# Designing a minibinder for a Bacteroidota thioesterase superfamily protein

The target, a thioesterase superfamily protein from Bacteroidota: MKIHQKQIVVSTDDLDQNNHVNNVRYVKWVNDIALSHWEKEAPKPIKNQHFWVMLSHNIEYKHQILLGETVTLKTYVQSCEGLFSVRIVEILVDDKLCAYSKTKWCFMNSDTLKPNRIPQEIIDLF

The starting binder, 77 residues long: SKITVKAEEDGDTLTATPTLKDDDDEDSETVTIEIEKNAESPYFTVAQGELGGSTYYFIFLFNKNGKLKAIKYLKDN

Folding the sequences together gives this model.
């Protein structure tokens, strides 16, 4: 299991009217870190011919996040088989888990626009 | 059993009607899905529907002009 992570600093653009991180922003961060992990690990021929479609997103908000805090986005693929992968994203401030995200993805062929079985090469990357 | 999906675009919205029919053609079940297109992320959207006691994902793929290009579906297993 490979862990991919990045840090960001919360700015005013991330906040809602209550000065907490906007719930829509959490979804953006989840998408961004998932894409970053895929771009880092996947072989170029596979990236050129395939894309992922998010089928579902479950997110649990445990603690609010405030302006100026440094957020760690930590992600890994929990399962990857058949047509589907399940990705976990943990959103932390100072090692405190502030949000927990679970996304289900379908592997798609860019030319045929059909679901494709995930190659063993990709399964082994995660 | 077979699923057919009819869809109509109306400005910024798309209305889709997936229908599940048995091979016997005696029973059918239809759901209606209304989707708002997002100009900033225009390439696909996904909606979930229940047909015949099963969950299906409906994947709507758009061209660069925001027009519906393809509809795919898969059963949640």
């Amino acid at each position: 299991m490979k862990i991919h992570q990045k840090q960001i600093v919360v700015s005013t653009d991330d906040l809602d009217q209550n000065n907490h991180v906007n719930n829509v922003r959490y979804v953006k961060w989840v998408n961004d870190i998932a894409l970053s992990h895929w771009e880092k690990e996947a072989p170029k021929p596979i990236k050129n011919q395939h894309f992922w479609v998010m089928l579902s997103h479950n997110i649990e908000y445990k603690h609010q996040i405030l302006l100026g805090e440094t957020v760690t986005l930590k992600t890994y693929v929990q399962s990857c088989e058949g047509l589907f992968s399940v990705r976990i994203v943990e959103i932390l401030v100072d090692d405190k888990l502030c949000a927990y995200s679970k996304t289900k993805w379908c592997f798609m062929n860019s030319d045929t626009l059909k679901p494709n079985r995930i190659p063993q090469e990709i399964i082994d990357l995660f | 059993s077979k699923i057919t999906v009819k869809a109509e675009e109306d400005g910024d919205t798309l209305t889709a009607t997936p229908t599940l029919k048995d091979d016997d053609d005696e029973d059918s079940e239809t759901v209606t899905i209304e989707i708002e297109k997002n100009a900033e992320s225009p390439y696909f959207t996904v909606a979930q529907g229940e047909l015949g006691g099963s969950t299906y994902y409906f994947i709507f793929l758009f061209n660069k002009n925001g027009k519906l290009k393809a509809i795919k579906y898969l059963k949640d297993n």

The site is a largely hydrophobic patch of target strands and neighbouring loops. Binder strands 4 and 5 cover target Phe51, Val53 and Leu55, while strand 6 reaches target Phe84, Cys106 and Leu113.

Every structure and binding effect here is computed rather than measured. Each candidate mutates the template, meaning the best design so far.

## Candidate 1

True or false: Tyr57 to Leu with Lys69 to Leu would cost the binder some binding? True, predicted binding falls.

In the template, Tyr57 on strand 5 rests against target Leu55, and Lys69 on strand 6 against target Leu113. The candidate cannot be placed reliably, so its contacts are unknown and neither mutation can be singled out.

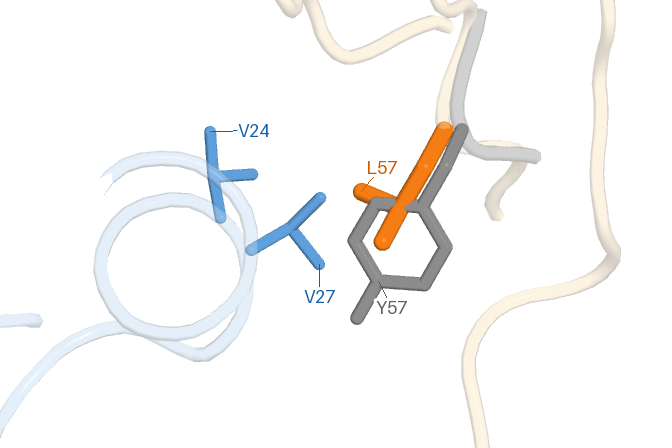
Tyr57 to Leu, with the old binder laid onto the new pose, showing the old side chain in gray, the new in orange, and target Val24 and Val27 in blue. Here and below, any dashes link polar atoms that lie close in one sampled model; the text goes by what most predictions agree on, which may be fewer bonds.

## Candidate 2

What would you expect Leu74 to Met to do to binding, if anything? The prediction is that it weakens it.

Leu74, on binder strand 6, touches target Leu55, Phe84 and Cys106. Methionine leaves the binding mode uncertain; perhaps branched leucine suits this hydrophobic spot better than a flexible chain does.

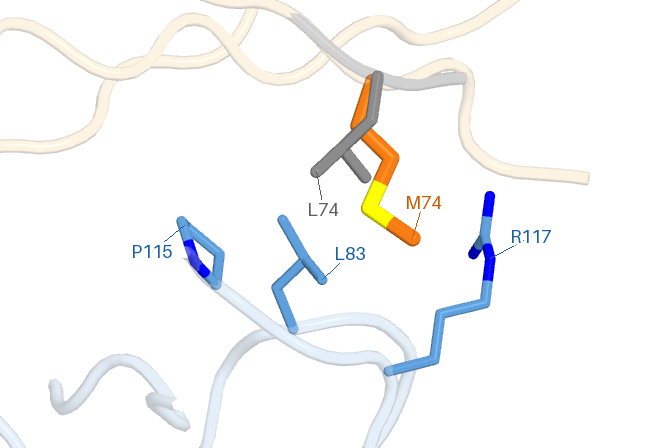
Leu74 to Met, with the old binder overlaid on the new pose, near target Leu83, Pro115 and Arg117.

## Candidate 3

How does Lys69 to Phe with Asp76 to Gln look for binding? Poor; modelled binding deteriorates.

Binder Lys69 lies against target Leu113, and Asp76, in a binder loop, forms a salt bridge with target Lys104. Neutral glutamine cannot keep that charge pairing, a plausible cost, but two mutations and no dependable pose leave the cause open.

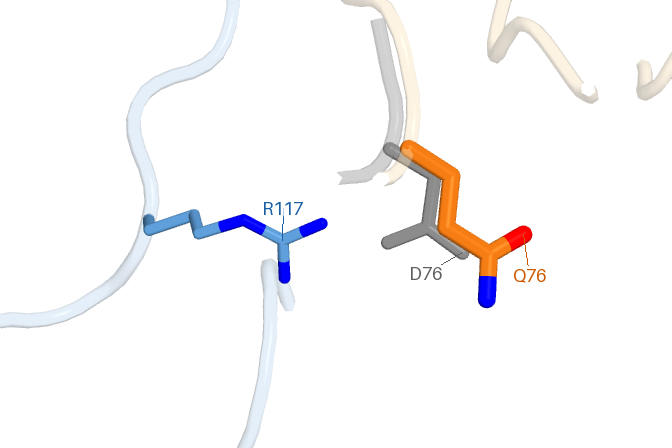
Asp76 to Gln, with the old binder overlaid on the new pose, near target Arg117.

## Candidate 4

What's the likely effect of Phe44 to Tyr? A large gain in predicted binding.

On binder strand 4, either ring lies against target Val53, but tyrosine adds a hydrogen bond to the backbone of target Met54. Its hydroxyl probably supplies a polar anchor without sacrificing hydrophobic contact. This candidate becomes the template.

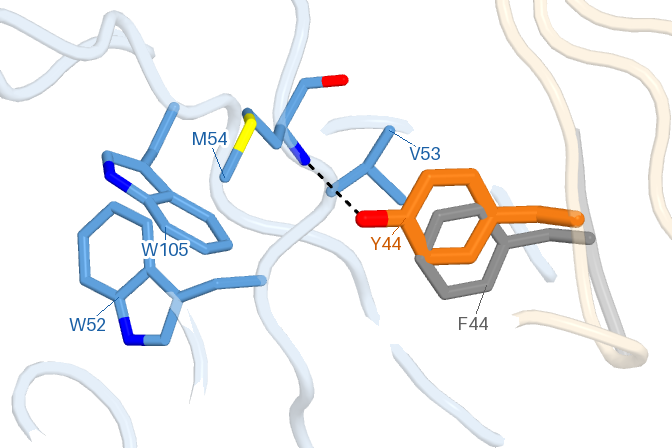
Phe44 to Tyr beside target Trp52, Val53, Met54 and Trp105.

## Candidate 5

True or false: Ile59 to Leu with Asp76 to Trp would cost some binding? True, and the computed loss is large.

Binder Ile59, on strand 5, contacts target Val53, Leu55 and Met108, while binder Asp76 pairs with target Lys104. No trustworthy pose emerges. Altered branching at 59, lost charge at 76, or both could be responsible.

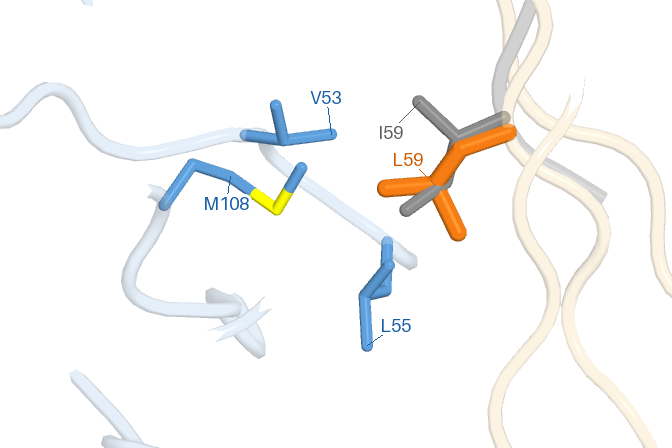
Ile59 to Leu beside target Val53, Leu55 and Met108.

## Candidate 6

What do you expect Val46 to Leu to do to binding strength? It is predicted to weaken it greatly.

Val46, on binder strand 4, meets target Leu55. Leucine is longer and less inclined to form strands, so it may crowd the interface or unsettle the sheet, though the modelled complex is too uncertain to tell.

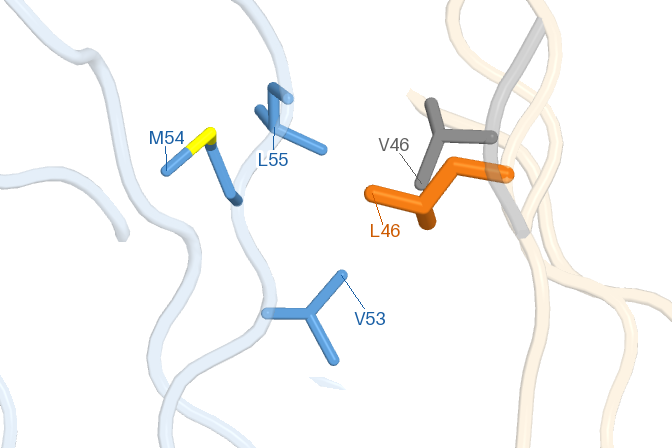
Val46 to Leu beside target Val53, Met54 and Leu55.

## Candidate 7

How does Tyr44 to Lys with Lys72 to Trp look? Poor, with predicted binding declining.

Binder Lys44 touches target Phe51 and Val53 and hydrogen-bonds to the target backbone at Trp52 instead of Met54. On strand 6, Trp72 keeps lysine's contact with target Leu113, bonds to its backbone and reaches target Lys114 and Pro115. Elsewhere, binder Ile59 gains target Cys106, and binder Leu74 loses target Leu55. The added contacts may not make up for losing tyrosine.

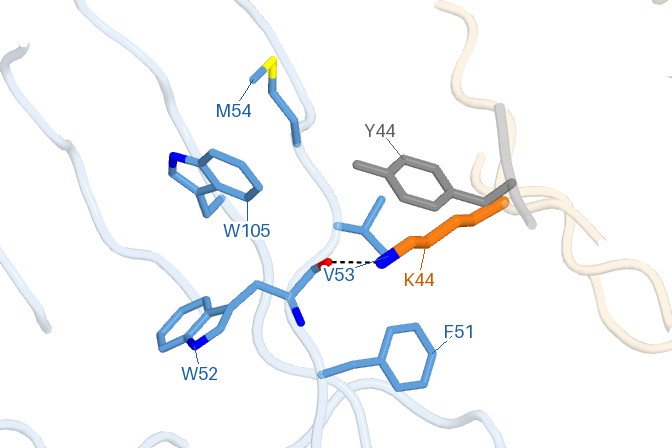
Tyr44 to Lys beside target Phe51, Trp52, Val53 and Met54.

## Candidate 8

What's the likely effect of Tyr44 to Glu? A loss in computed binding.

Glutamate still touches target Val53 but lacks the bond to target Met54. A charged group probably also suits this greasy surface less well than a ring.

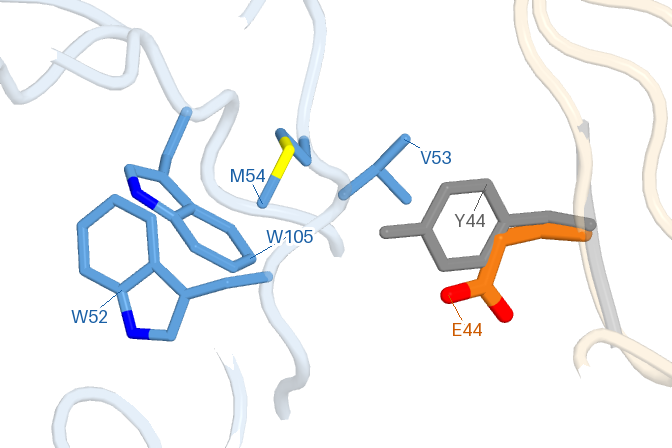
Tyr44 to Glu beside target Trp52, Val53, Met54 and Trp105.

## Candidate 9

True or false: Tyr44 to Thr would give up some binding? True, according to the prediction.

The contact with target Val53 survives, but the hydrogen bond does not. Threonine has a hydroxyl too, presumably on too short a side chain to reach target Met54.

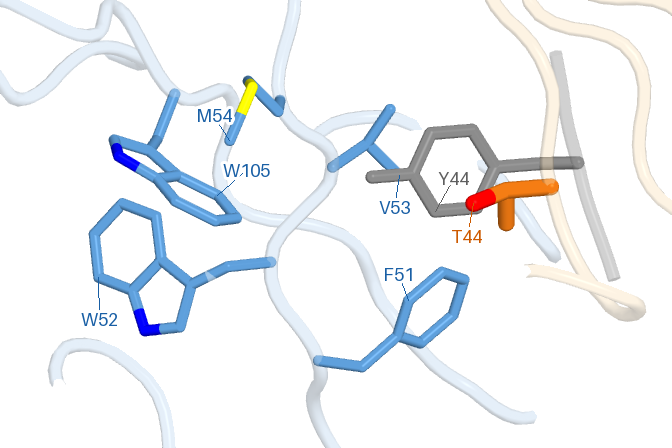
Tyr44 to Thr beside target Phe51, Trp52, Val53 and Met54.

## Candidate 10

What would you expect from Leu61 to Tyr with Lys72 to Gly? Modelled binding weakens.

On binder strand 5, Tyr61 retains leucine's contacts with target Phe51 and Leu113, whereas Gly72 loses lysine's hold on target Leu113. Binder Ile59 also parts from target Leu55, and binder Lys69 from target Leu113. Glycine may loosen the strand, though its effect is not isolated.

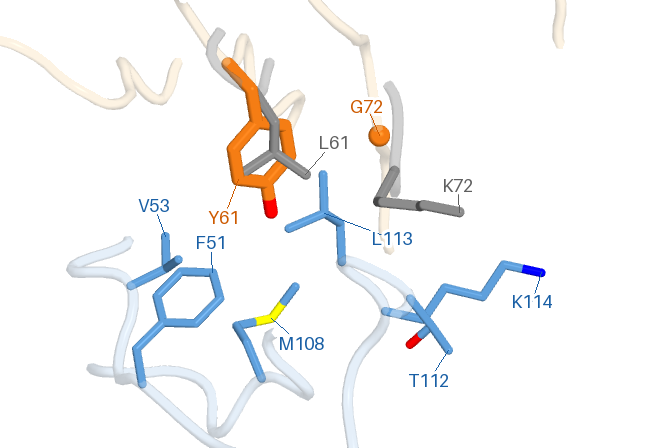
Leu61 to Tyr and Lys72 to Gly beside target Phe51, Met108, Leu113 and Lys114.

## Candidate 11

How does Lys72 to Gln look for binding? Promising: predicted binding improves.

Where lysine only touches target Leu113, glutamine also hydrogen-bonds to its backbone and contacts target Lys114 and Pro115. Binder Ala70 now meets target Leu113 too. The neutral amide seems to let strand 6 settle against this loop, and Gln72 joins the template.

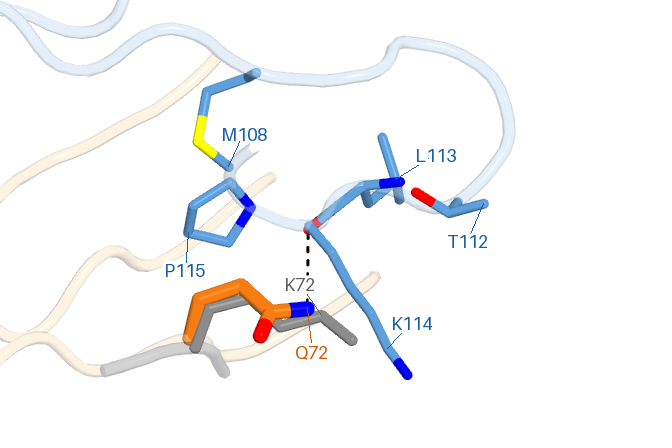
Lys72 to Gln beside target Leu113, Lys114 and Pro115.

## Candidate 12

What's the likely effect of Gln72 to Tyr? A drop in predicted binding.

Tyrosine reproduces glutamine's contacts, hydrogen bond included. However, binder Ala70 loses target Leu113, and binder Leu74 loses its template contact with target Pro115, suggesting that the bulky ring disturbs its neighbours.

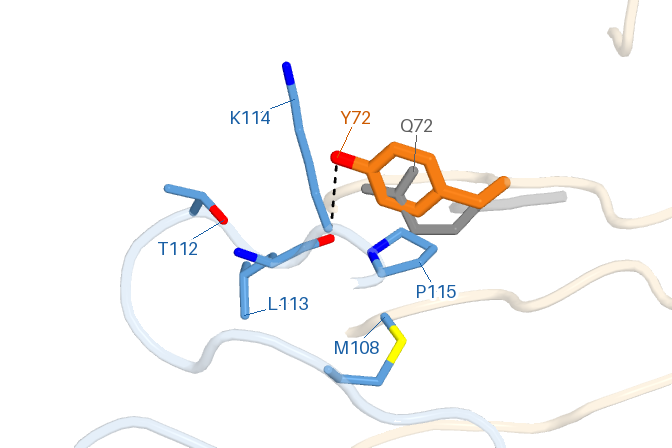
Gln72 to Tyr beside target Leu113, Lys114 and Pro115.

## Candidate 13

True or false: Tyr57 to Ala would cost some binding? True, computed binding falls sharply.

Alanine removes the ring that covers target Leu55, and the binder finds no convincing placement. Together with candidate 1, this hints that position 57 needs a broad side chain.

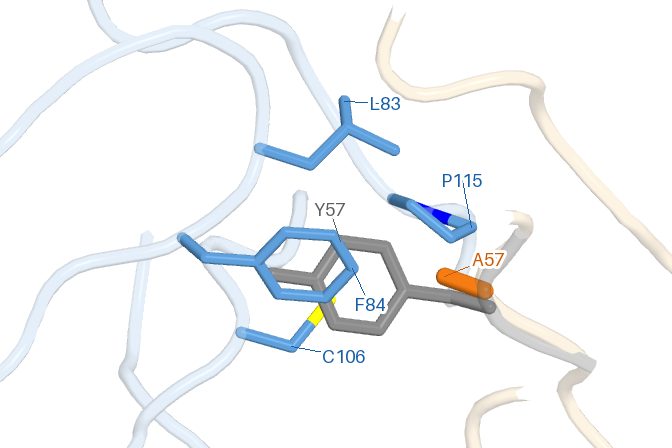
Tyr57 to Ala, with the old binder overlaid on the new pose, near target Leu83, Phe84, Cys106 and Pro115.

## Candidate 14

What would Ile59 to Ala with Leu61 to Tyr do to binding, if anything? It is predicted to weaken it severely.

In the template, Ile59 contacts target Val53 and Leu55, and Leu61 contacts target Phe51. The new pose is unreliable. Alanine may leave a hydrophobic gap, but Tyr61, also present in candidate 10, could share the blame.

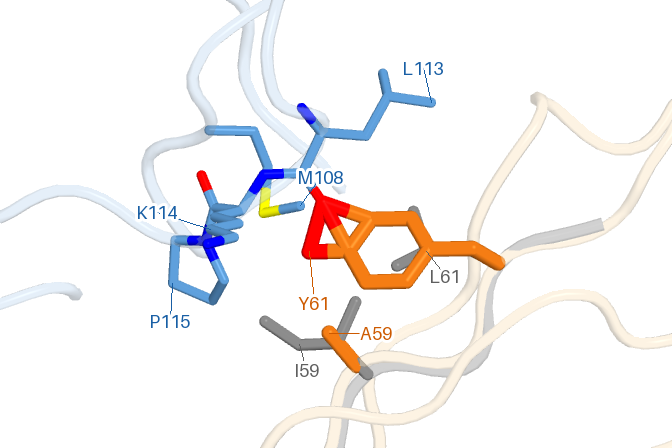
Ile59 to Ala and Leu61 to Tyr, with the old binder overlaid on the new pose, near target Met108, Leu113, Lys114 and Pro115.

## Candidate 15

How does Leu14 to Val with Ile33 to Leu look? Promising: modelled binding strengthens.

These positions, on binder strands 2 and 3, make no lasting target contact before or after, although binder loop residue Pro42 now meets target Phe51. Repacking within the binder is possible, but the contacts do not establish a cause. Both mutations enter the template.

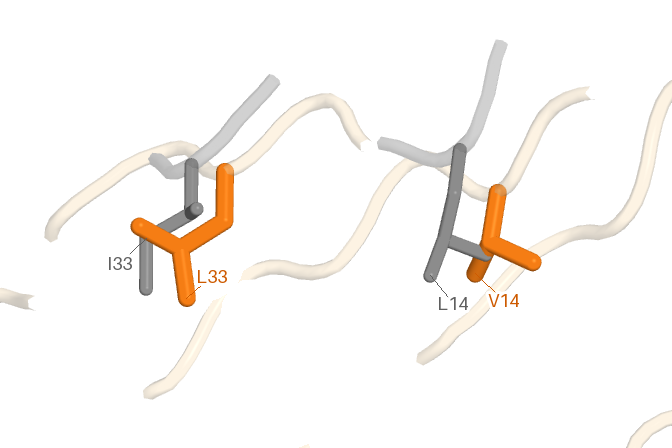
Leu14 to Val and Ile33 to Leu, with no target residue near enough to draw.

## Candidate 16

What's the likely effect of Tyr44 to Ala with Gln48 to Arg? A large loss in predicted binding.

Binder Ala44 still touches target Val53 but forfeits the bond to target Met54. Further along strand 4, Gln48 only grazes target Leu55 and Ser56, and arginine makes no persistent contact. Candidates 8 and 9 suggest that removing tyrosine contributes, though arginine may too.

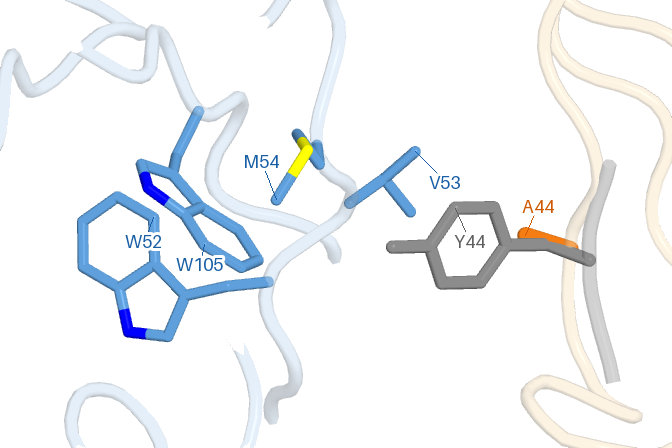
Tyr44 to Ala beside target Trp52, Val53, Met54 and Trp105.

## Candidate 17

True or false: Leu61 to Ile with Leu74 to Tyr would cost some binding? True, the predicted cost is heavy.

Binder Ile61 keeps target Leu113 but loses Phe51. Binder Tyr74 keeps target Phe84 and Pro115 but loses Leu55 and Cys106. Both shapes appear to fit less closely than leucine, and their effects cannot be separated.

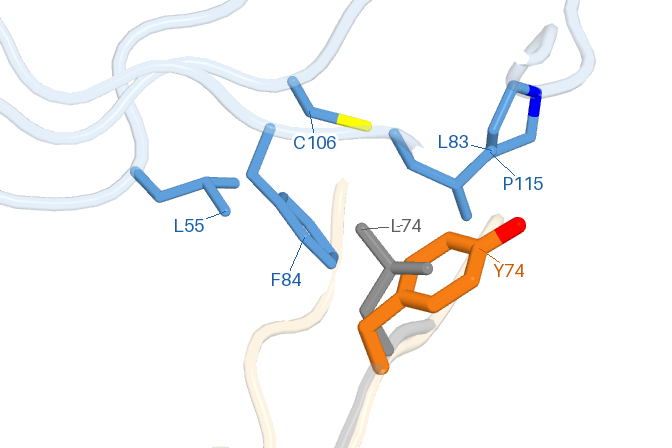
Leu74 to Tyr beside target Leu55, Phe84, Cys106 and Pro115.

## The final design

The best design overall is candidate 15: SKITVKAEEDGDTVTATPTLKDDDDEDSETVTLEIEKNAESPYYTVAQGELGGSTYYFIFLFNKNGKLKAIQYLKDN

It carries Leu14 to Val, Ile33 to Leu, Phe44 to Tyr and Lys72 to Gln. Its predicted binding is far better than the starting binder's, and its interface is modelled with confidence.

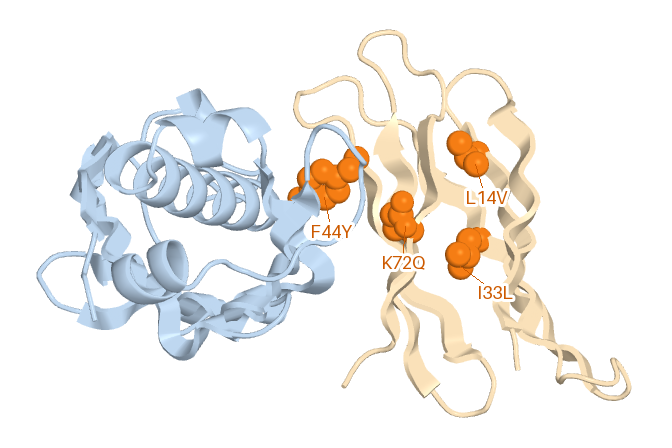
The final complex, with the target pale blue, the binder pale orange and the side chains that differ from the start as orange spheres.

## What this target wants

The predictions favor a hydrophobic binder sheet anchored by hydrogen bonds to the target backbone: tyrosine at 44 for target Met54, and glutamine at 72 for target Leu113.

Around target Val53 and Leu55, they favor a binder with compact Val46, aromatic Tyr57 and branched Ile59. Leucine suits binder position 61, against target Phe51 and Leu113, and position 74, against target Leu55, Phe84, Cys106 and Pro115. Binder Pro42, Lys69 and Ala70 add further packing, and acidic Asp76 pairs with target Lys104, though none of these is tested alone. Away from the interface, binder Val14 and Leu33 are favored as a pair.

The predictions argue against replacing binder Tyr44, lengthening Val46, shrinking Tyr57, swapping Leu74 for methionine or putting a bulky ring at 72. Close fit appears to matter more than added bulk.